# Fitting a minibinder to a bacterial CENP-V/GFA domain

A phenylalanine on one strand of the target, a bacterial CENP-V/GFA domain-containing protein, meets two helices of a 69-residue minibinder. No binder here has been made or tested; all structures and binding effects are predictions.

Target: MTKKTYHGSCHCGAVAFEARIDFDKGTTRCNCSICTKSRFWFAIVPPEDFKVEKGEDQLSDYSWIPPRKSESHLRYRFCKTCGVRTFAEGNGAKFYAVSIAALDGIEQDADQLAKSLKFNDGRHDDLKHAPADTRLL

Starting binder: GKTREEYFDELLEIARKKGYNLQKVALALMSKEESEYVFERLKELGDDEKKEFMKEFAKELEEIDEENQ

Co-folded model of the target and the binder:
């Protein structure tokens, strides 16, 4: 069990955050429409393992109400200057989906990250089977 | 009764206390079909039944055997 502290940022430096992540718990790429259009690759962490270090007021957000739902459960946060997605807030900030692409210094953990990757078939809400086609994920 | 957010927070806490992988519970809560199923079932149940349902649901998620990964 090797939870490690990572620092992450947007591209322009206006936003910075810290997350404690154990990549052995897995990371996700999903074929649902929002993840596909945003190229979102993420790890889930609880709120005690996440904080914004700089630029909370420099974040903008996107949320949407999926068909047949009365509310959004995710708030996708991105830098309002450079557009880089940094993380999403789940269930009113009760969990965070941290963008792996926004983390600094992950090259030293590349082997662990490669082993961590799981594909989610969010298009079909299938938690058991990977998507049939992952070539564009 | 409790809000959707409050119930889902309890599910997350159950998974944490059990040492379950938070990824699986979070993915279920992000899923349209699973999150709607959980919330609709919880609205039907009495308070003690709600707690037992949430424990069993979290256990079922932890036991999912991921194929083709």
């Amino acid at each position: 069990m090797t939870k490690k502290t990572y620092h992450g940022s947007c591209h322009c430096g206006a936003v910075a955050f810290e997350a404690r992540i154990d990549f052995d718990k897995g990371t996700t790429r999903c074929n649902c429409s929002i993840c596909t259009k945003s190229r979102f690759w993420f790890a889930i962490v609880p709120p005690e393992d996440f904080k914004v270090e700089k630029g909370e007021d420099q974040l903008s957000d996107y949320s949407w109400i999926p068909p047949r739902k009365s509310e959004s459960h995710l708030r996708y946060r991105f830098c309002k200057t450079c557009g880089v997605r940094t993380f999403a807030e789940g269930n009113g900030a009760k969990f965070y989906a941290v963008s792996i692409a926004a983390l600094d210094g992950i090259e030293q953990d590349a082997d662990q990250l490669a082993k961590s990757l799981k594909f989610n078939d969010g298009r079909h809400d299938d938690l058991k089977h990977a998507p049939a086609d992952t070539r564009l994920l | 009764g409790k809000t959707r957010e409050e119930y889902f927070d309890e599910l997350l806490e159950i998974a944490r206390k059990k040492g379950y992988n938070l990824q699986k519970v979070a993915l279920a809560l992000m899923s349209k079909e699973e999150s709607e199923y959980v919330f609709e079932r919880l609205k039907e149940l009495g308070d003690d039944e709600k707690k037992e349902f949430m424990k069993e649901f979290a256990k079922e998620l932890e036991e999912i055997d991921e194929e083709n990964q």

Each variant introduces substitutions into the parent, the best binder so far.

## Variant 1

What happens to binding with p.Phe8Ile and p.Asp9Leu?

Prediction: It likely goes down. In the parent's first helix, Phe8 grazes target His73 and Asn91, while Asp9 rests against target Lys94. The variant has no reliable pose, leaving the cause unclear.

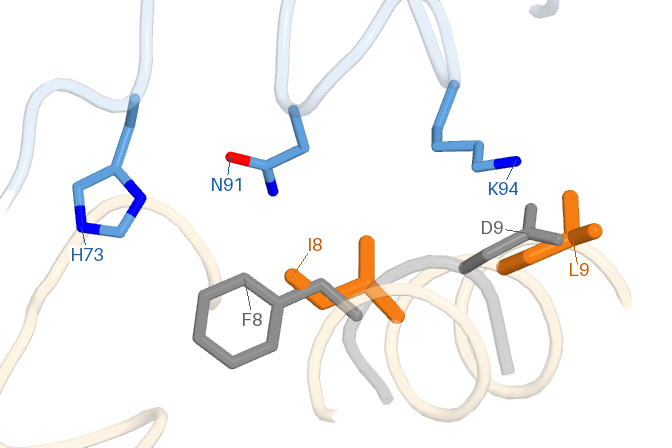
p.Phe8Ile and p.Asp9Leu, old side chains gray and new orange, with target His73, Asn91 and Lys94 in blue. Each close-up shows one of several predicted models, with close polar atoms joined by dashes; the text goes by what most predictions agree on, which may be fewer bonds.

## Variant 2

Do p.Leu22Glu, p.Gln23Met and p.Asn68Tyr reduce binding?

Prediction: Yes, greatly. The parent's second helix holds target Ile44 and Pro46 through Leu22, with Gln23 hydrogen-bonding to the Ile44 backbone; binder Asn68 only brushes target Ala130. The variant's placement is uncertain, but adding charge at a nonpolar patch and losing a hydrogen bond could both hurt.

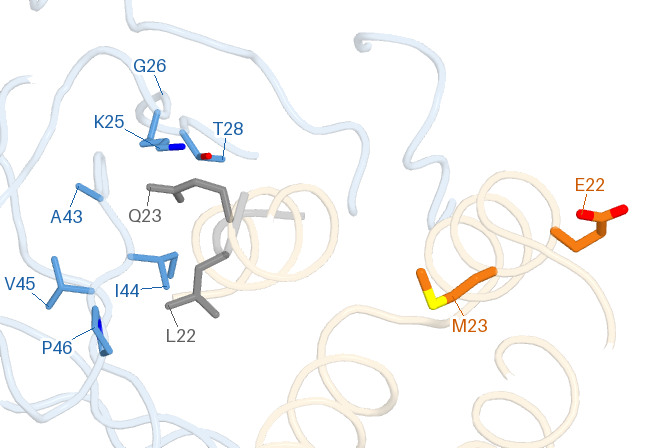
p.Leu22Glu and p.Gln23Met, overlaid on the parent's pose, near target Ile44 and Pro46.

## Variant 3

Are p.Asn21Gln and p.Ala26Met likely to harm binding?

Prediction: Yes, likely very harmful. Binder Asn21 bonds to the backbone of target Lys25, and binder Ala26 fits against target Ile44 and Phe95. Longer side chains may not fit, though no dependable pose confirms this.

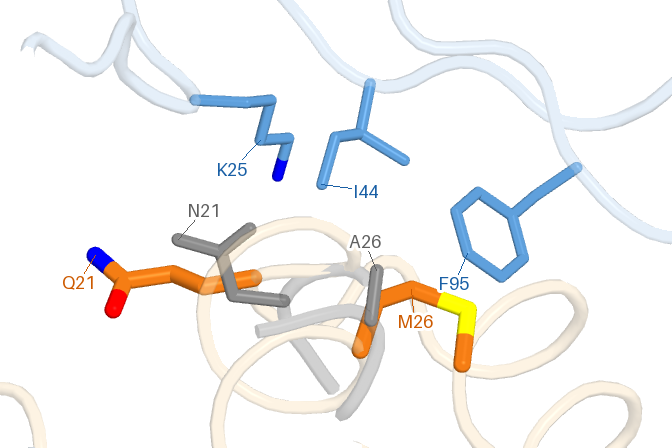
p.Asn21Gln and p.Ala26Met with target Lys25, Ile44 and Phe95.

## Variant 4

Is binding lower or higher after p.Leu12Ile and p.Asn21Asp?

Prediction: Lower. Isoleucine's different branching may disturb Leu12's fit against target Phe95, and aspartate lacks the amide that Asn21 offers the backbone of target Lys25. The new contacts are uncertain.

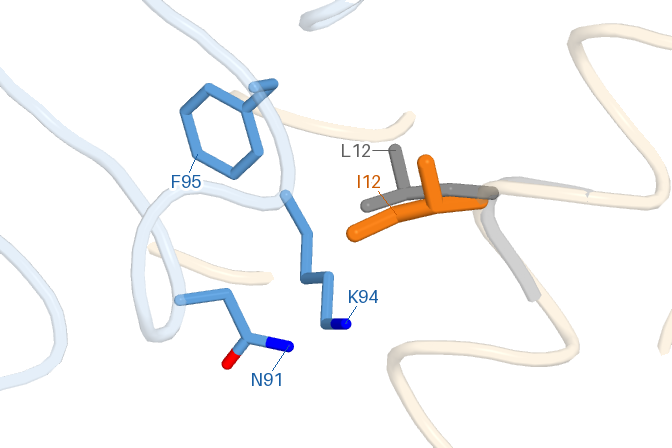
p.Leu12Ile with target Asn91, Lys94 and Phe95.

## Variant 5

What happens to binding with p.Leu27Lys and p.Gln69Arg?

Prediction: It likely goes down. Binder Leu27 lies against target Phe42, and the terminal Gln69 against target Lys118. Positive charge plausibly suits neither neighbour, but no convincing pose emerges.

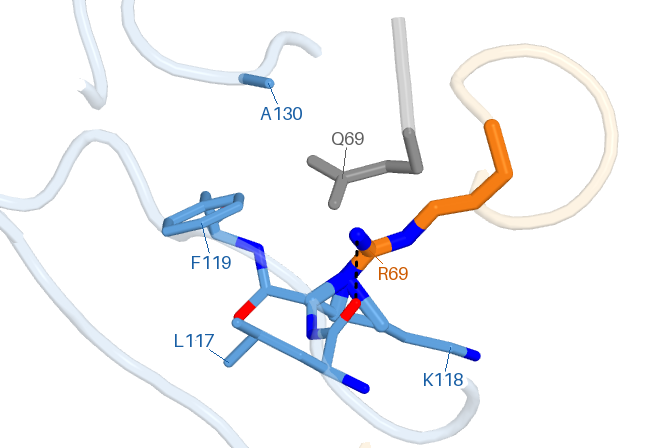
p.Gln69Arg with target Lys118 and Phe119.

## Variant 6

Does p.Glu36Asp reduce binding?

Prediction: No, binding holds. Glu36, in the binder's third helix, only skims target Arg68, so the shorter aspartate probably has little to lose. The starting design remains the parent.

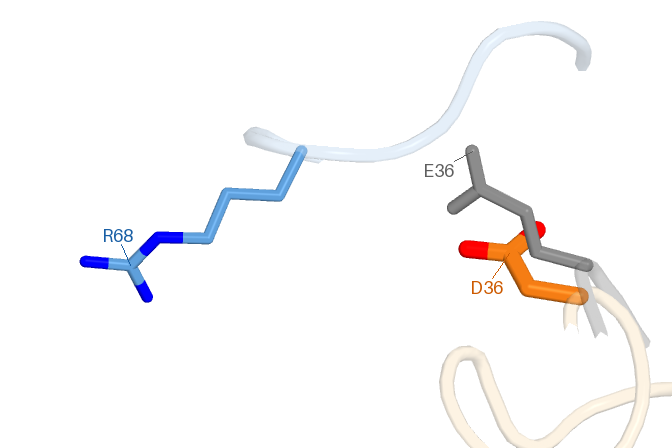
p.Glu36Asp with target Arg68.

## Variant 7

Is p.Lys32Glu likely to harm binding?

Prediction: No, likely very beneficial. Binder Lys32 sits close to target Arg68, positive against positive. Glutamate gives up a hydrogen bond to target Pro67 but forms a salt bridge with Arg68, as does binder Glu33. Turning repulsion into attraction probably explains the gain. This variant becomes the parent.

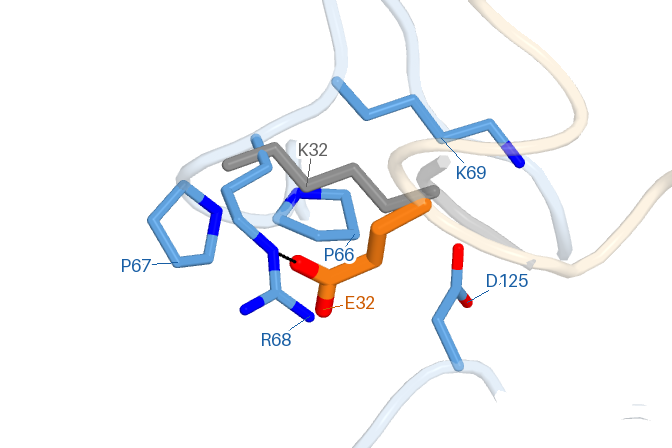
p.Lys32Glu with target Pro67, Arg68, Lys69 and Asp125.

## Variant 8

Is binding lower or higher after p.Ser31Trp and p.Gln69Trp?

Prediction: Much lower. Trp31, in a binder loop, adds contact with target Asp125 and Leu127. However, binder Trp69 scarcely reaches target Lys118, and binder Leu22 leaves target Ile44. The bulky rings may shift the binder's seating.

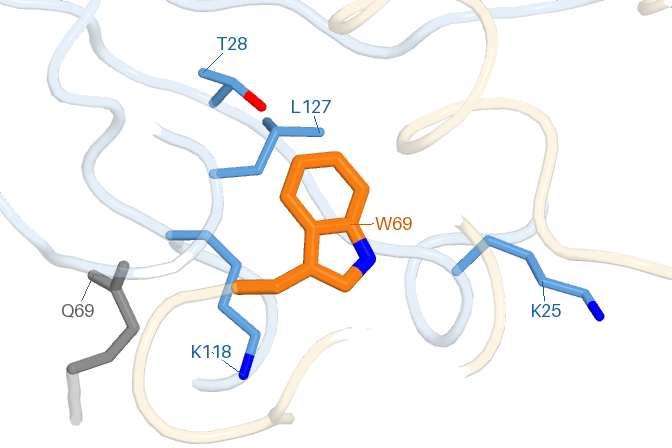
p.Gln69Trp near target Lys118 and Leu127, with the parent overlaid on the new pose.

## Variant 9

What happens to binding with p.Arg16Glu, p.Gln23Asn and p.Glu36Asp?

Prediction: It likely drops sharply. Binder Arg16's salt bridge to target Glu48 gives way to neighbouring negative charges. That may outweigh the bonds Asn23 makes to the target backbone and Asp36 to target Lys69, although no substitution is isolated.

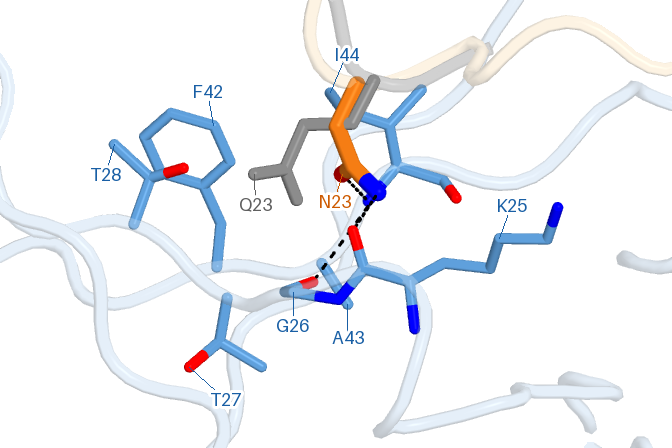
p.Gln23Asn with target Lys25, Gly26, Thr28 and Ile44.

## Variant 10

Do p.Leu29Ile and p.Glu32Ile reduce binding?

Prediction: Yes, they reduce it. Binder Ile29 gains contact with target His73 and Phe95. Binder Ile32 still touches target Arg68 but cannot form the salt bridge, suggesting that charge matters here beyond packing.

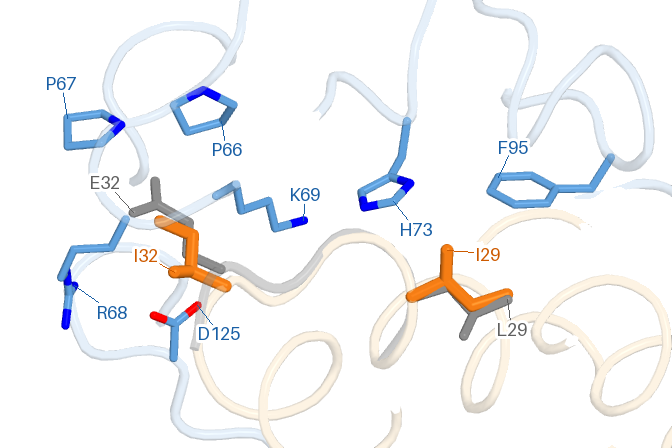
p.Leu29Ile and p.Glu32Ile with target Arg68, His73 and Phe95.

## Variant 11

Are p.Leu29Gln and p.Glu32Lys likely to harm binding?

Prediction: Yes, likely very harmful. No trustworthy pose results, but lysine presumably restores the repulsion with target Arg68. The effect of making binder position 29 polar cannot be separated out.

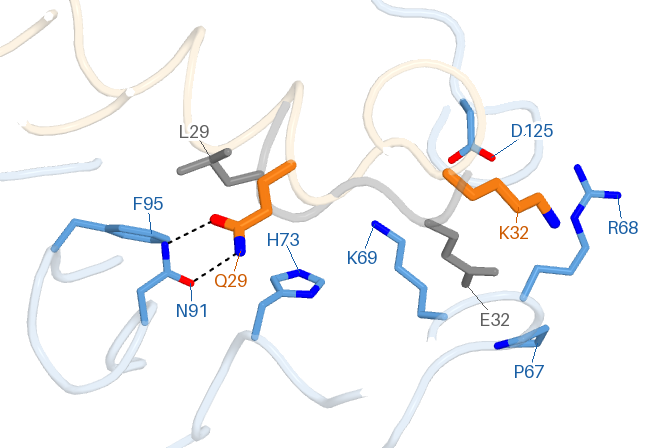
p.Leu29Gln and p.Glu32Lys with target Arg68, Lys69 and Phe95.

## Variant 12

Is binding lower or higher after p.Leu12Trp, p.Ser31Glu and p.Ile64Leu?

Prediction: Much lower. Binder Trp12 keeps contact with target Phe95, but Glu5 on the same helix loses target Asn91. Binder Glu31 pairs with target Lys69 yet approaches the target's negative Asp125, while binder Leu64 still meets target Lys128. Bulk, repulsion or both may be responsible.

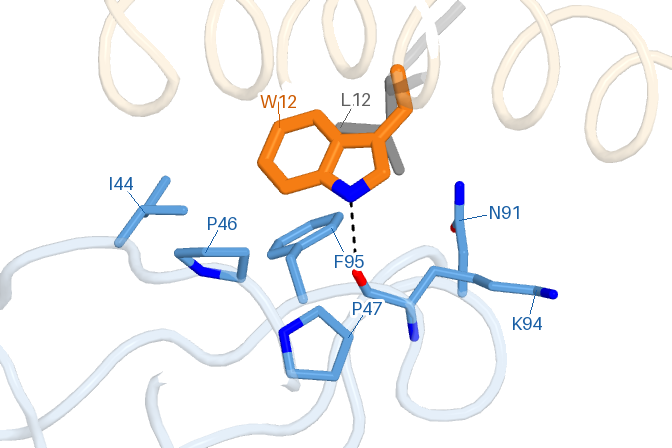
p.Leu12Trp with target Pro46, Lys94 and Phe95.

## Variant 13

What happens to binding in the p.Arg4His variant?

Prediction: It likely falls steeply. Arg4, in the binder's first helix, forms a salt bridge with target Glu71 and a hydrogen bond with target Ser70. The shorter, mostly neutral histidine hydrogen-bonds to target Glu71 and His73, apparently a poor exchange.

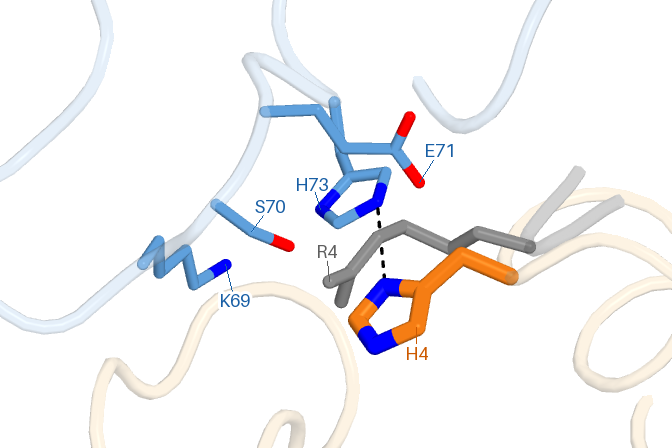
p.Arg4His with target Ser70, Glu71 and His73.

## Variant 14

Do p.Glu34Tyr and p.Leu42Phe reduce binding?

Prediction: No, they increase it. Binder Glu34 offers only a backbone hydrogen bond to target Asp125, whereas tyrosine settles against the target's nonpolar Leu127. That packing may help, though binder Phe42, without steady target contact, could contribute through the fold. Both substitutions carry forward.

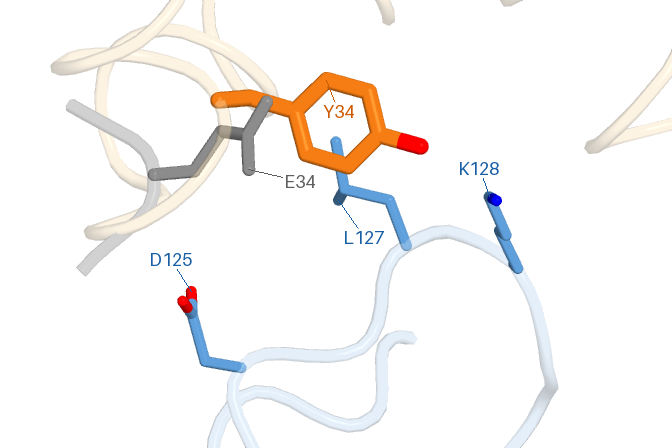
p.Glu34Tyr with target Asp125, Leu127 and Lys128.

## Variant 15

Are p.Arg16Lys, p.Met54Ala and p.Glu66Lys likely to harm binding?

Prediction: No, likely neutral. Binder Lys16 preserves the salt bridge to target Glu48 and contact with target Pro46. The other positions, in the fourth helix, make no lasting target contact before or after. The parent stays.

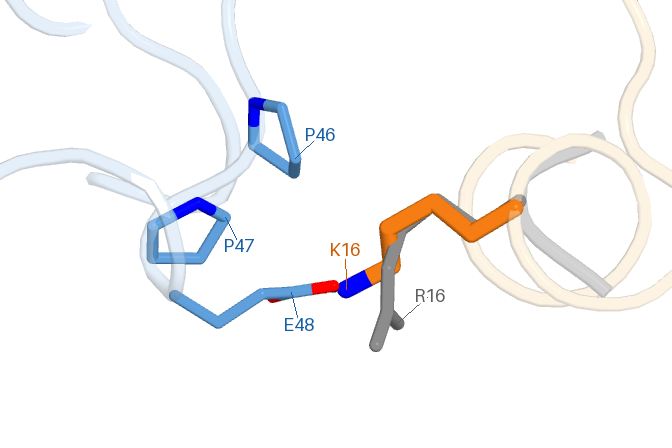
p.Arg16Lys with target Pro46 and Glu48.

## Variant 16

Is binding lower or higher after p.Arg16Lys, p.Leu22Pro and p.Tyr34Leu?

Prediction: Lower. Binder Lys16 still pairs with target Glu48, and binder Leu34 still meets target Leu127. Positions 16 and 22 both lose contact with target Pro46, however, a plausible cause.

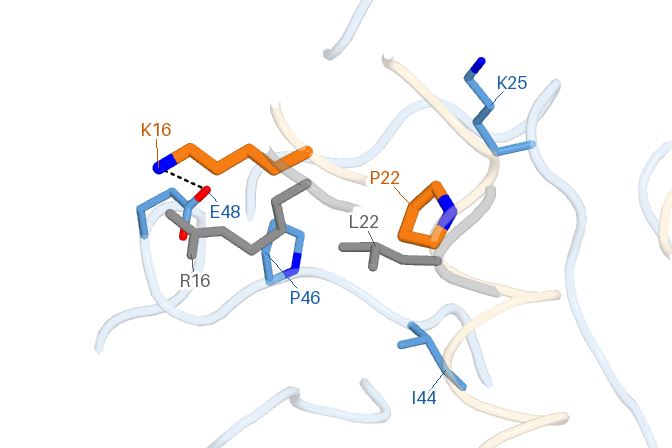
p.Arg16Lys and p.Leu22Pro with target Ile44, Pro46 and Glu48.

## Variant 17

What happens to binding in the p.Asp48Glu variant?

Prediction: It likely stays put. This position in the binder's fourth helix keeps its charge, and neither side chain steadily engages the target. The parent is unchanged.

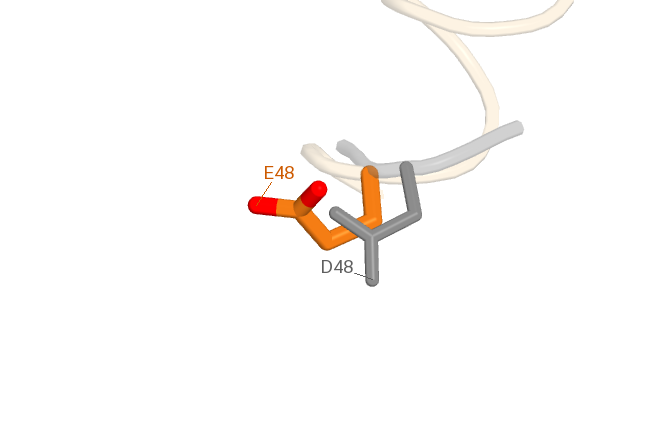
p.Asp48Glu, with no target residue near enough to draw.

## Variant 18

Does p.Arg16Pro reduce binding?

Prediction: Yes, greatly. Proline touches target Pro46 but forfeits the salt bridge to target Glu48. It may also distort the first helix, since binder Glu5 loses its bonds to target Asn91 and Gly92.

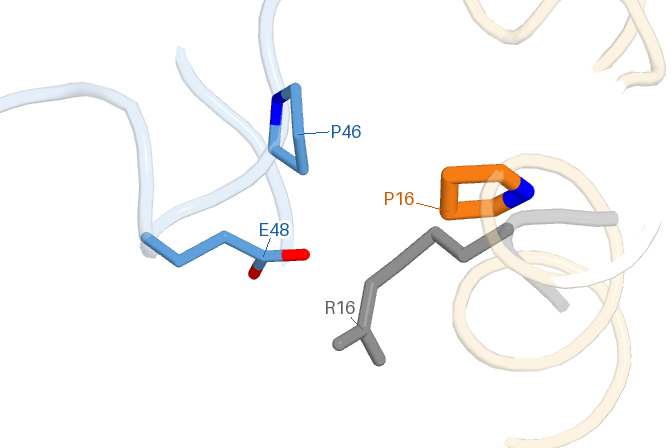
p.Arg16Pro with target Pro46 and Glu48.

## Variant 19

Are p.Lys24Leu, p.Glu36Asp and p.Lys51Glu likely to harm binding?

Prediction: No, likely beneficial. None of these positions contacts the target consistently, before or after. Binder Asp65 gains a backbone hydrogen bond to target Lys118, but other contacts disappear, leaving the improvement unexplained. All three carry forward.

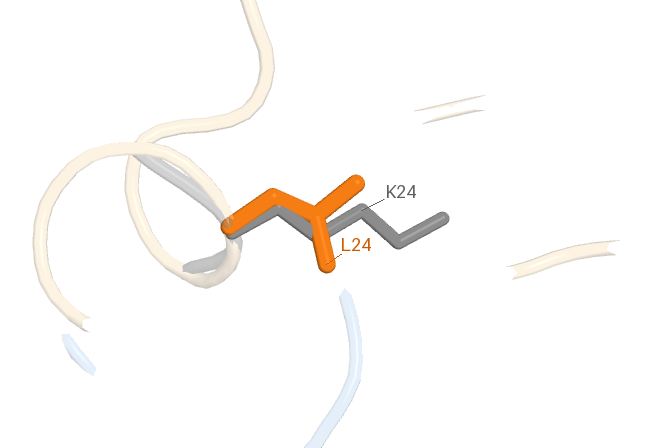
p.Lys24Leu, with no target residue near enough to draw.

## What does this target want from a binder?

Variant 19 is the best design, predicted to bind far better than the start. It carries p.Lys24Leu, p.Lys32Glu, p.Glu34Tyr, p.Glu36Asp, p.Leu42Phe and p.Lys51Glu.

Final binder: GKTREEYFDELLEIARKKGYNLQLVALALMSEEYSDYVFERFKELGDDEKEEFMKEFAKELEEIDEENQ

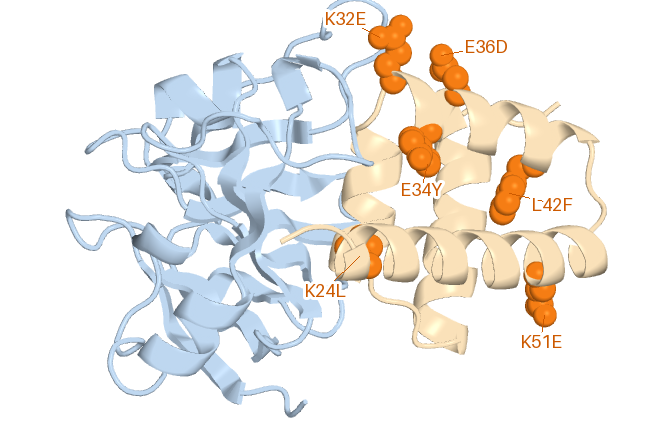
The final complex, target pale blue and binder pale orange, with side chains changed from the start as orange spheres.

The predictions favor a nonpolar centre, where binder Leu12, Leu22, Ala26, Leu27 and Met30 cover target Phe42, Ile44, Pro46, Leu74 and Phe95. Alongside, the amides of binder Asn21 and Gln23 bond to the target backbone. Binder Tyr34 against target Leu127 also appears useful, though its gain comes together with Phe42.

Around that centre, they favor complementary charges: arginine at binder position 4 for target Glu71, arginine or lysine at 16 for target Glu48, and glutamate at 32 beside target Arg68 and Lys69. That glutamate is the clearest single predicted gain, although the final model retains its packing without the salt bridge.

They argue against lysine at binder position 32, histidine at 4 and proline at 16. More tentatively, from combined substitutions, they disfavor an acid at 16, charge at 22 or 27, proline at 22, and extra bulk at 12, 26 or 31.